# Side-chain changes in a minibinder against a PIN domain-containing protein

The target was a PIN domain-containing protein from the Terrabacteria group.

Target sequence: MILLMDTHTFIWYVTYDSKLSNPVTKLINDENNQIFLSIASIWEMGIKQSLGKLRFNLPLEMFITQQLNNNDFNVLDIKISHISVISQLPLHHRDPFDRMLIAQAIAENLPILSADTIFDAYPIQRLW

Starting binder sequence: SRDKRKAEQSKRIIKMLQRKQRNGEKVDPTTVKNVLAILKENLHLLDPEAREAAQQLIADYESQ

Predicted complex (target, then binder):
């Protein structure tokens, strides 16, 4: 399967946080699955770090690059088509980073690994 | 729990490296160093088959 992580799913995976569900852990660790992290999630982590709400033991670029390489995770770039989908999303979710993830999941037809049940209001498959 | 998570991650790393060897795909030297360190740290958490595979990968990559 090709699977998109939300920002919290990535953070909980790389920090071994118990908030990551067992089913999602197994999906991420299944070698037959291709795991994607959106550039939008990387941008959100950069904002959170600048606000003092997120800190790792390495500079952010080094930490993210290292985790992507060590885990063989792929980066999902933002396309104009993703932005077009955002403009038409119902306002169930208002966080701009989560709206980009929803739009990418719709446009690319990707299941999303997320604990956020608000995502169920959209035409996407949420796994947890 | 945390140990179970580390063992499962280590198994994924083992299978990734085995696939790259089969396909002749190169792995960046910095990434090799990092993932071998993870495998070495977690050897004691692995079942015998996974432990043997990890040890073989460590030997293969460190001989390069």

All structures and shifts in binding described here were predicted by computation, and none was observed in an experiment.

## Round 1: K15→D

With K15→D, in its first helix, the binder was predicted to bind far worse than the starting design. K15 had rested against E31 in a target loop, whereas the aspartate variant could not be placed reliably on the target. A likely cause was repulsion, since the change put a negative charge beside an acidic residue. The starting design remained the parent sequence, the one on which the next change was made.

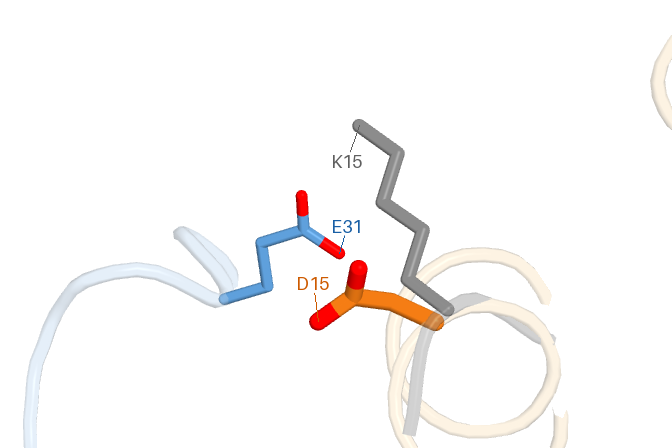
K15→D laid onto the earlier design's pose near target E31, with the old side chain in gray, the new one in orange and the target residue in blue. Throughout, dashed lines are the polar contacts of just the one model drawn; the description keeps to bonds found in a majority of the models.

## Round 2: R5→L

The predicted effect of R5→L, near the start of the first helix, was positive. Arginine had hydrogen-bonded to the backbone of target W12, Y13 and D17 and lain against Y16 and L20. Leucine gave up those bonds and settled against target Y16, D17 and T25. Elsewhere, binder E8 came into contact with target T25, and binder Q9 with target Y13.

A compact nonpolar side chain costs less to remove from water than a charged one, which may have offset the lost bonds in this setting. The variant became the parent sequence.

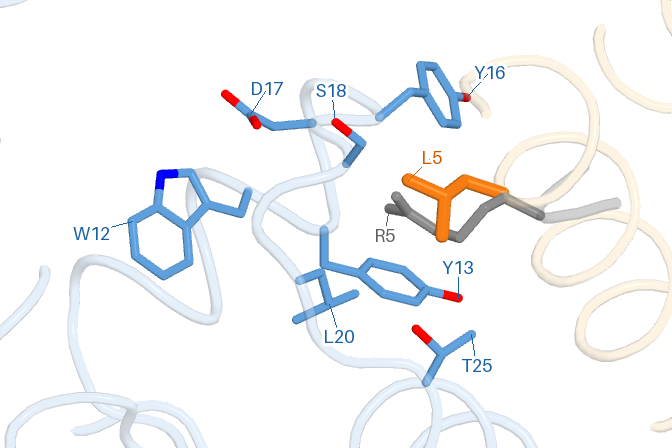
R5→L among target residues W12, Y13, Y16, D17, L20 and T25.

## Round 3: Q9→H

Q9→H, one turn farther along the helix, was expected to give a stronger binder. Like glutamine, histidine sat against target Y13 and Y16 and formed hydrogen bonds with Y16 and N71. Binder K20 gained a salt bridge to target D72, while binder E8 lost its contact with target T25.

Because position 9 kept the same partners, its contacts alone did not explain the gain. Perhaps the flat, rigid ring fitted the tyrosines better while offering similar hydrogen bonding. H9 was carried forward with L5.

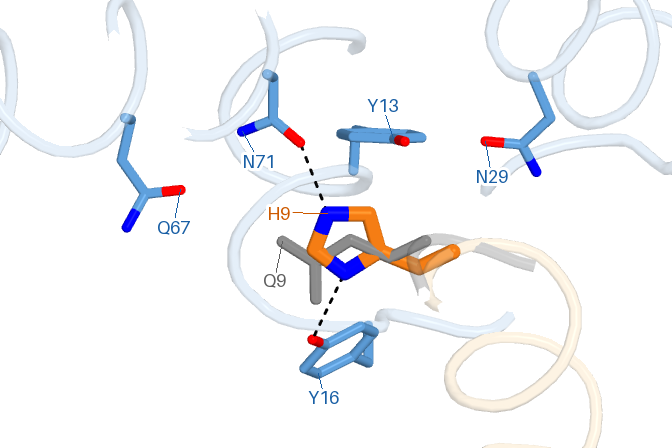
Q9→H with target Y13, Y16, N29, Q67 and N71.

## Round 4: H9→T

Changing the same position again, H9→T, had a strongly negative predicted effect. Threonine still touched target Y16, but the contact with Y13 and the hydrogen bonds to Y16 and N71 were gone. Although threonine has a hydroxyl group, its short, branched side chain probably could not deliver that group to the partners histidine had reached. The parent sequence kept H9.

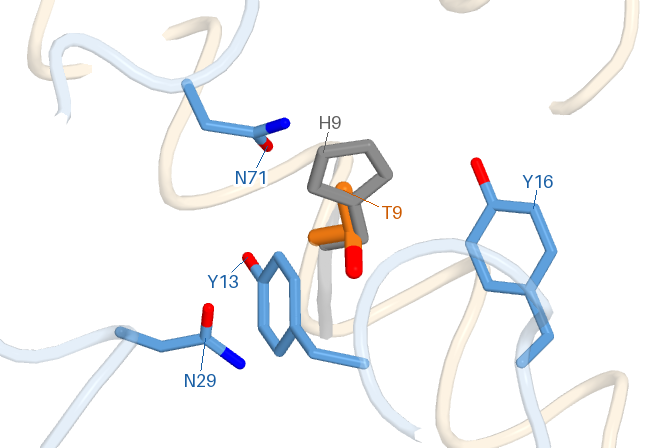
H9→T beside target Y13, Y16, N29 and N71.

## Round 5: R12→P

The variant carrying R12→P, in the middle of the first helix, was expected to be a much weaker binder. Arginine had hydrogen-bonded to the backbone of target I28 and N71 and leaned on N29; proline retained only the N29 contact. Binder H9 also lost its hydrogen bonds to target Y16 and N71, and binder K20 its salt bridge to target D72. A new backbone hydrogen bond between binder E8 and target N29 did not compensate.

Proline lacks the amide hydrogen that a helix relies on, so local distortion may explain why the damage spread. The change was discarded.

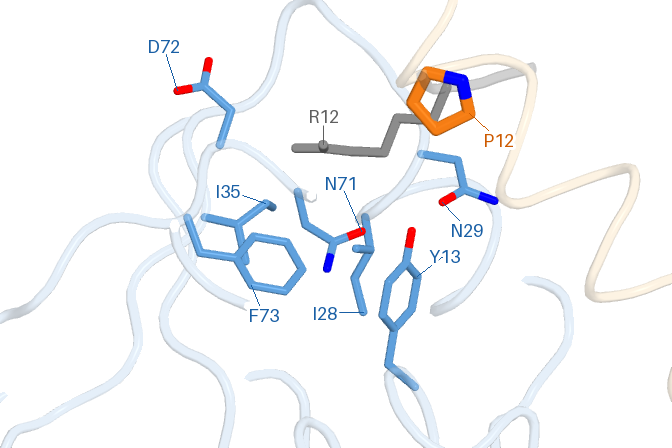
R12→P with target residues including I28, N29, N71 and D72.

## Round 6: L5→R

L5→R restored the original residue at position 5, and predicted binding stayed about the same. Leucine had touched target Y16, D17 and T25. Arginine now lay against Y16, L20 and T25, with hydrogen bonds to N22, T25 and the L20 backbone.

These bonding partners differed from those of R5 in the starting design. With H9 present, arginine seemed to find an arrangement about as good as leucine's, a reminder that a residue's advantage can depend on its neighbours. L5 stayed in the parent sequence.

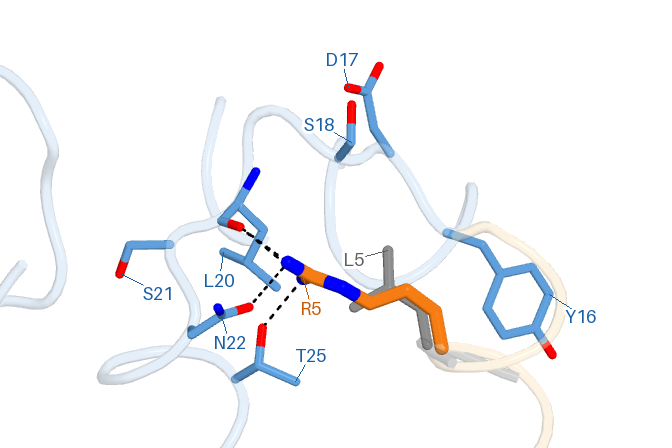
L5→R among target Y16, D17, L20, N22 and T25.

## Round 7: K4→R

The predicted effect of K4→R, early in the first helix, was neutral. Lysine had only grazed N22, on a target helix, and arginine formed a hydrogen bond with it. Such a bond at the rim of an interface often replaces one to water, which could explain the lack of benefit. The parent sequence was unchanged.

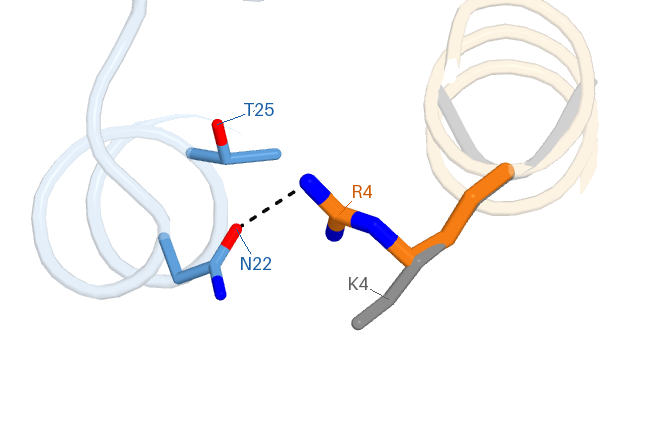
K4→R near target N22 and T25.

## Round 8: R12→K

With R12→K, the design was predicted to bind better. Lysine preserved the hydrogen bonds to the backbone of target I28 and N71, along with the N29 contact, and also nestled against N71. Binder M16 picked up a contact with target N70.

Backbone carbonyl oxygens are good partners for either positively charged side chain. Lysine's smaller tip may have fitted between them more easily than arginine's broad guanidinium group, letting the helix sit more snugly. K12 joined L5 and H9 in the parent sequence.

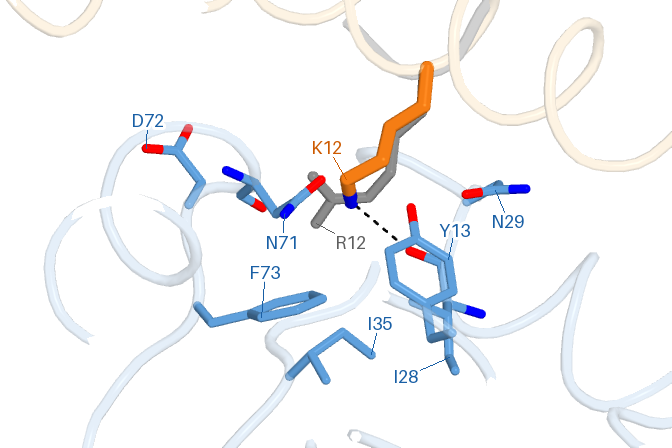
R12→K with target Y13, I28, N29, N71 and D72.

## Round 9: D47→S

D47→S, in a binder loop, left predicted binding essentially unchanged. Neither aspartate nor serine made a lasting contact with the target, so removing this charge presumably had little bearing on the interface. The change was not kept.

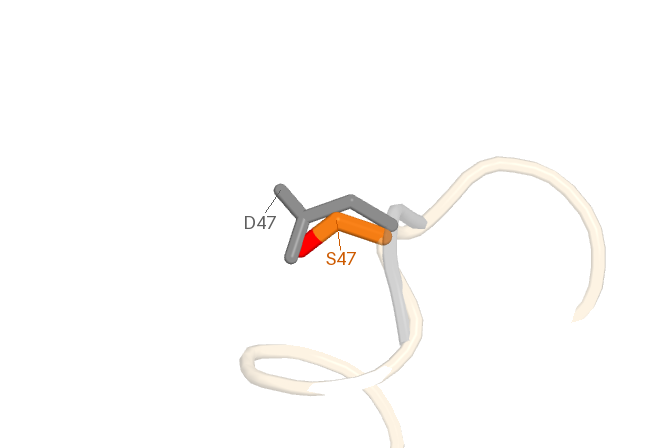
D47→S, with no target residue close enough to be drawn.

## Round 10: K15→L

The K15→L variant was expected to be neither a stronger nor a weaker binder. In this parent sequence, lysine only brushed target E31, and leucine did the same. The positive charge therefore appeared dispensable, suggesting that the large loss in round 1 came from introducing aspartate more than from removing lysine. K15 was retained.

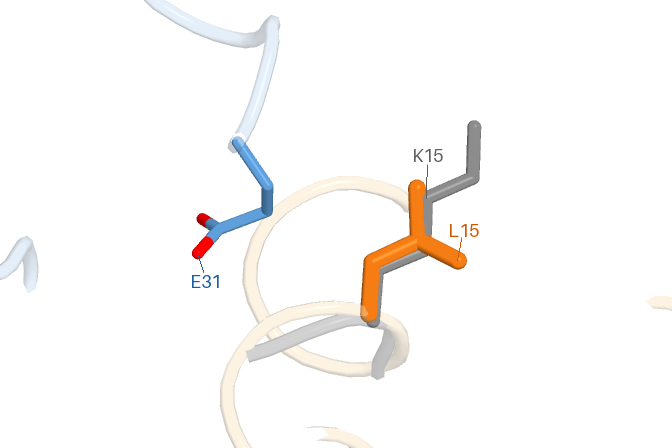
K15→L next to target E31.

## Round 11: K4→F

Placing an aromatic ring at position 4, K4→F, made no appreciable difference to predicted binding. Phenylalanine rested against target N22, which lysine had scarcely reached. A small polar amide offers little nonpolar surface, so the extra contact was probably worth little, much like arginine's hydrogen bond in round 7. The parent sequence kept K4.

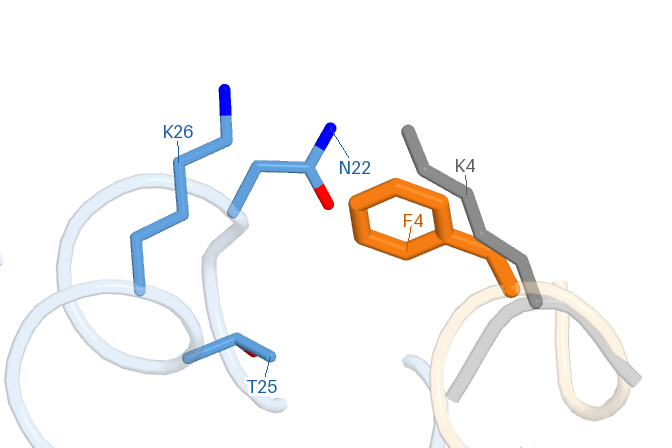
K4→F beside target N22, T25 and K26.

## Round 12: E8→R

E8→R reversed a charge on the first helix, and the predicted effect was negative. Glutamate had made glancing contact with target N29, whereas arginine hydrogen-bonded to target N22. These contacts did not account for the loss. One possibility was that another long, positive side chain sat poorly between binder K4 and K12. E8 remained in place.

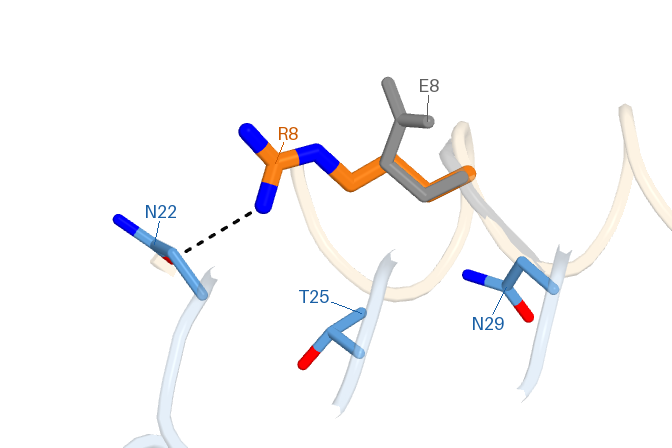
E8→R with target N22, T25 and N29.

## Round 13: K6→I

After K6→I, also in the first helix, the design was predicted to bind about as well as before. Both side chains lay against Y16 in a target loop. Lysine's hydrocarbon stem can cover an aromatic ring much as isoleucine can, so this contact seemed not to depend on charge. The change was not carried forward.

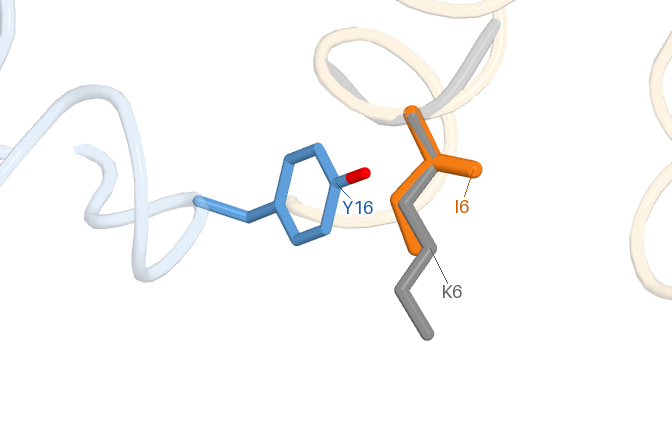
K6→I against target Y16.

## Round 14: H9→W

H9→W was expected to produce a far weaker binder. Histidine had fitted against target Y13 and Y16 while bonding to Y16 and N71; with tryptophan, no dependable arrangement of the complex emerged. The double ring may have been too large for the site, although there were no trustworthy contacts to confirm this. The parent sequence retained histidine.

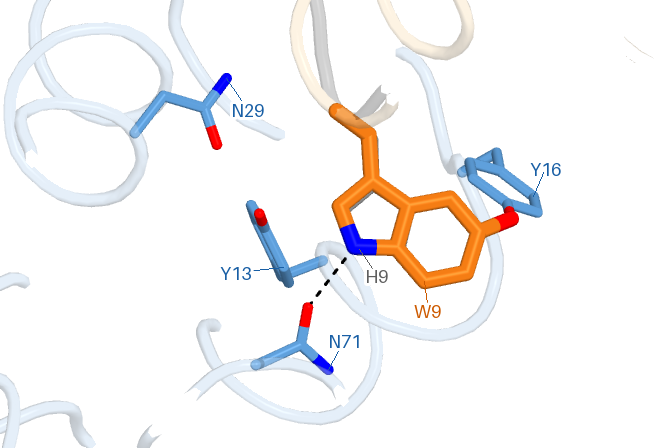
H9→W with target Y13, Y16, N29 and N71.

## Round 15: R2→Q

R2→Q, at the binder's amino-terminal end, had a negligible predicted effect. Glutamine maintained the contact that arginine had made with target Y16. As at position 6, the tyrosine appeared to accept a neutral neighbour as readily as a charged one. R2 stayed.

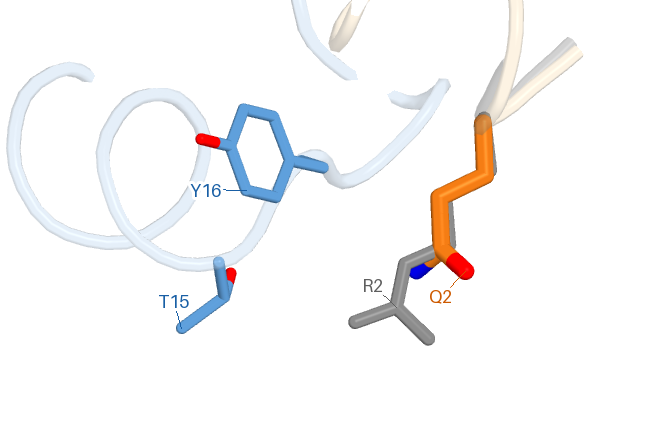
R2→Q near target T15 and Y16.

## Round 16: H9→M

The design with H9→M was predicted to bind much worse. Methionine preserved the contacts with target Y13 and Y16 but made no hydrogen bonds to Y16 or N71, and binder M16 lost touch with target N70.

Reaching the tyrosines was apparently not enough. Together with the threonine result, this pointed to the hydrogen bonds as an important part of what histidine, and glutamine before it, supplied. H9 was kept.

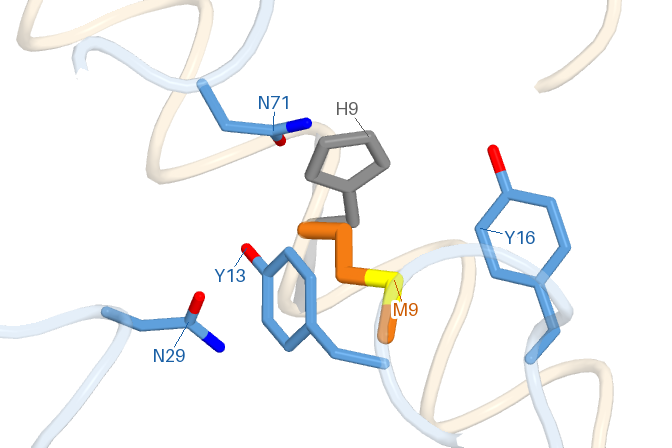
H9→M among target Y13, Y16, N29 and N71.

## Round 17: R22→L

Predicted binding held level with R22→L, at the far end of the first helix. Arginine had only skimmed target E31, and leucine had no persistent target partner. Binder K12 gained a salt bridge to target E31, but this brought no evident net benefit. The parent sequence stayed as it was.

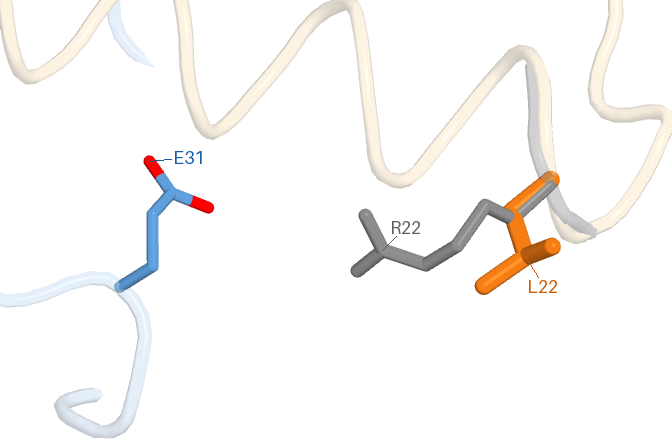
R22→L near target E31.

## Round 18: E8→S

For E8→S, the predicted effect was neutral. Serine formed a hydrogen bond with target N29, which glutamate had touched only lightly. Since the negative charge could be removed without penalty, the loss in round 12 more likely reflected arginine's bulk or positive charge. The change was not adopted.

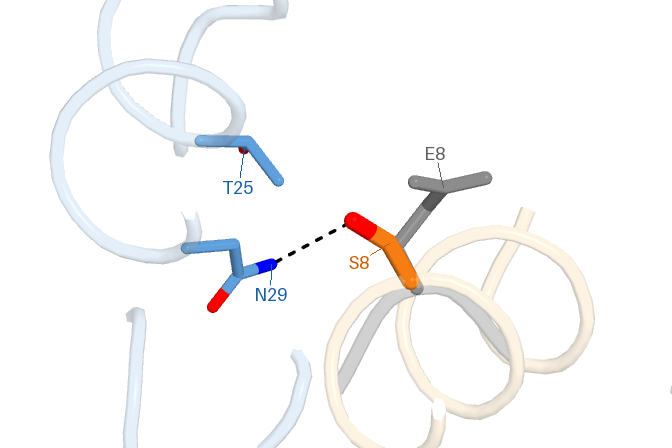
E8→S beside target T25 and N29.

## The final design: R5→L, Q9→H and R12→K

The best design overall was the parent sequence established in round 8. It carried R5→L, Q9→H and R12→K, had a confidently modelled interface, and was predicted to bind far better than the starting design.

Final binder sequence: SRDKLKAEHSKKIIKMLQRKQRNGEKVDPTTVKNVLAILKENLHLLDPEAREAAQQLIADYESQ

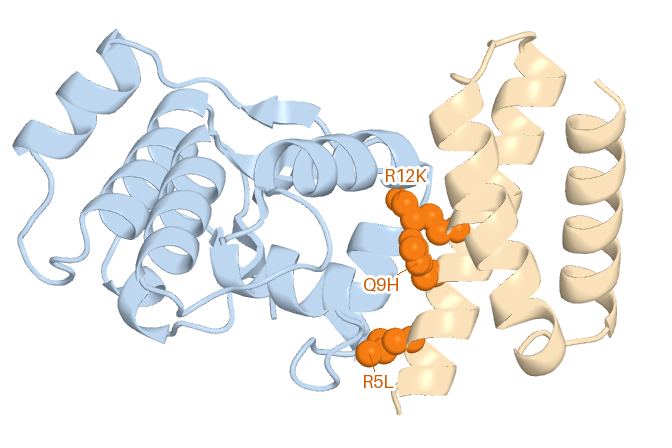
The whole final complex, with the target in pale blue, the binder in pale orange and the side chains changed by R5→L, Q9→H and R12→K as orange spheres.

## What this target wants from a binder

The predictions favored an interface built on one face of the binder's first helix, centred on positions 9 and 12. Position 9 needed a medium-sized polar side chain that could lie against target Y13 and Y16 while hydrogen-bonding to Y16 and N71, and histidine did this better than glutamine. Position 12 favored a long, positive hydrogen-bond donor reaching the backbone of target I28 and N71, with lysine ahead of arginine. At position 5, leucine suited the surface around target Y16 and T25, although arginine matched it once H9 was present.

Farther along, binder M16 covered target N70 and D72, binder R19 formed salt bridges with target E31 and D72, and binder K20 also paired with D72. From the second helix, binder T31, N34 and V35 met target N69, Q66 and N70, respectively. These binder positions were never varied, so their preferences remained untested. Positions 2, 4, 6, 22 and 47 tolerated the changes tried without gaining from them.

The predictions disfavored a short, oversized or nonpolar residue at position 9, proline at 12, arginine at 8, and aspartate at 15 beside target E31. They favored keeping the first helix intact and refining the fit of its central side chains while preserving the hydrogen bonds at positions 9 and 12.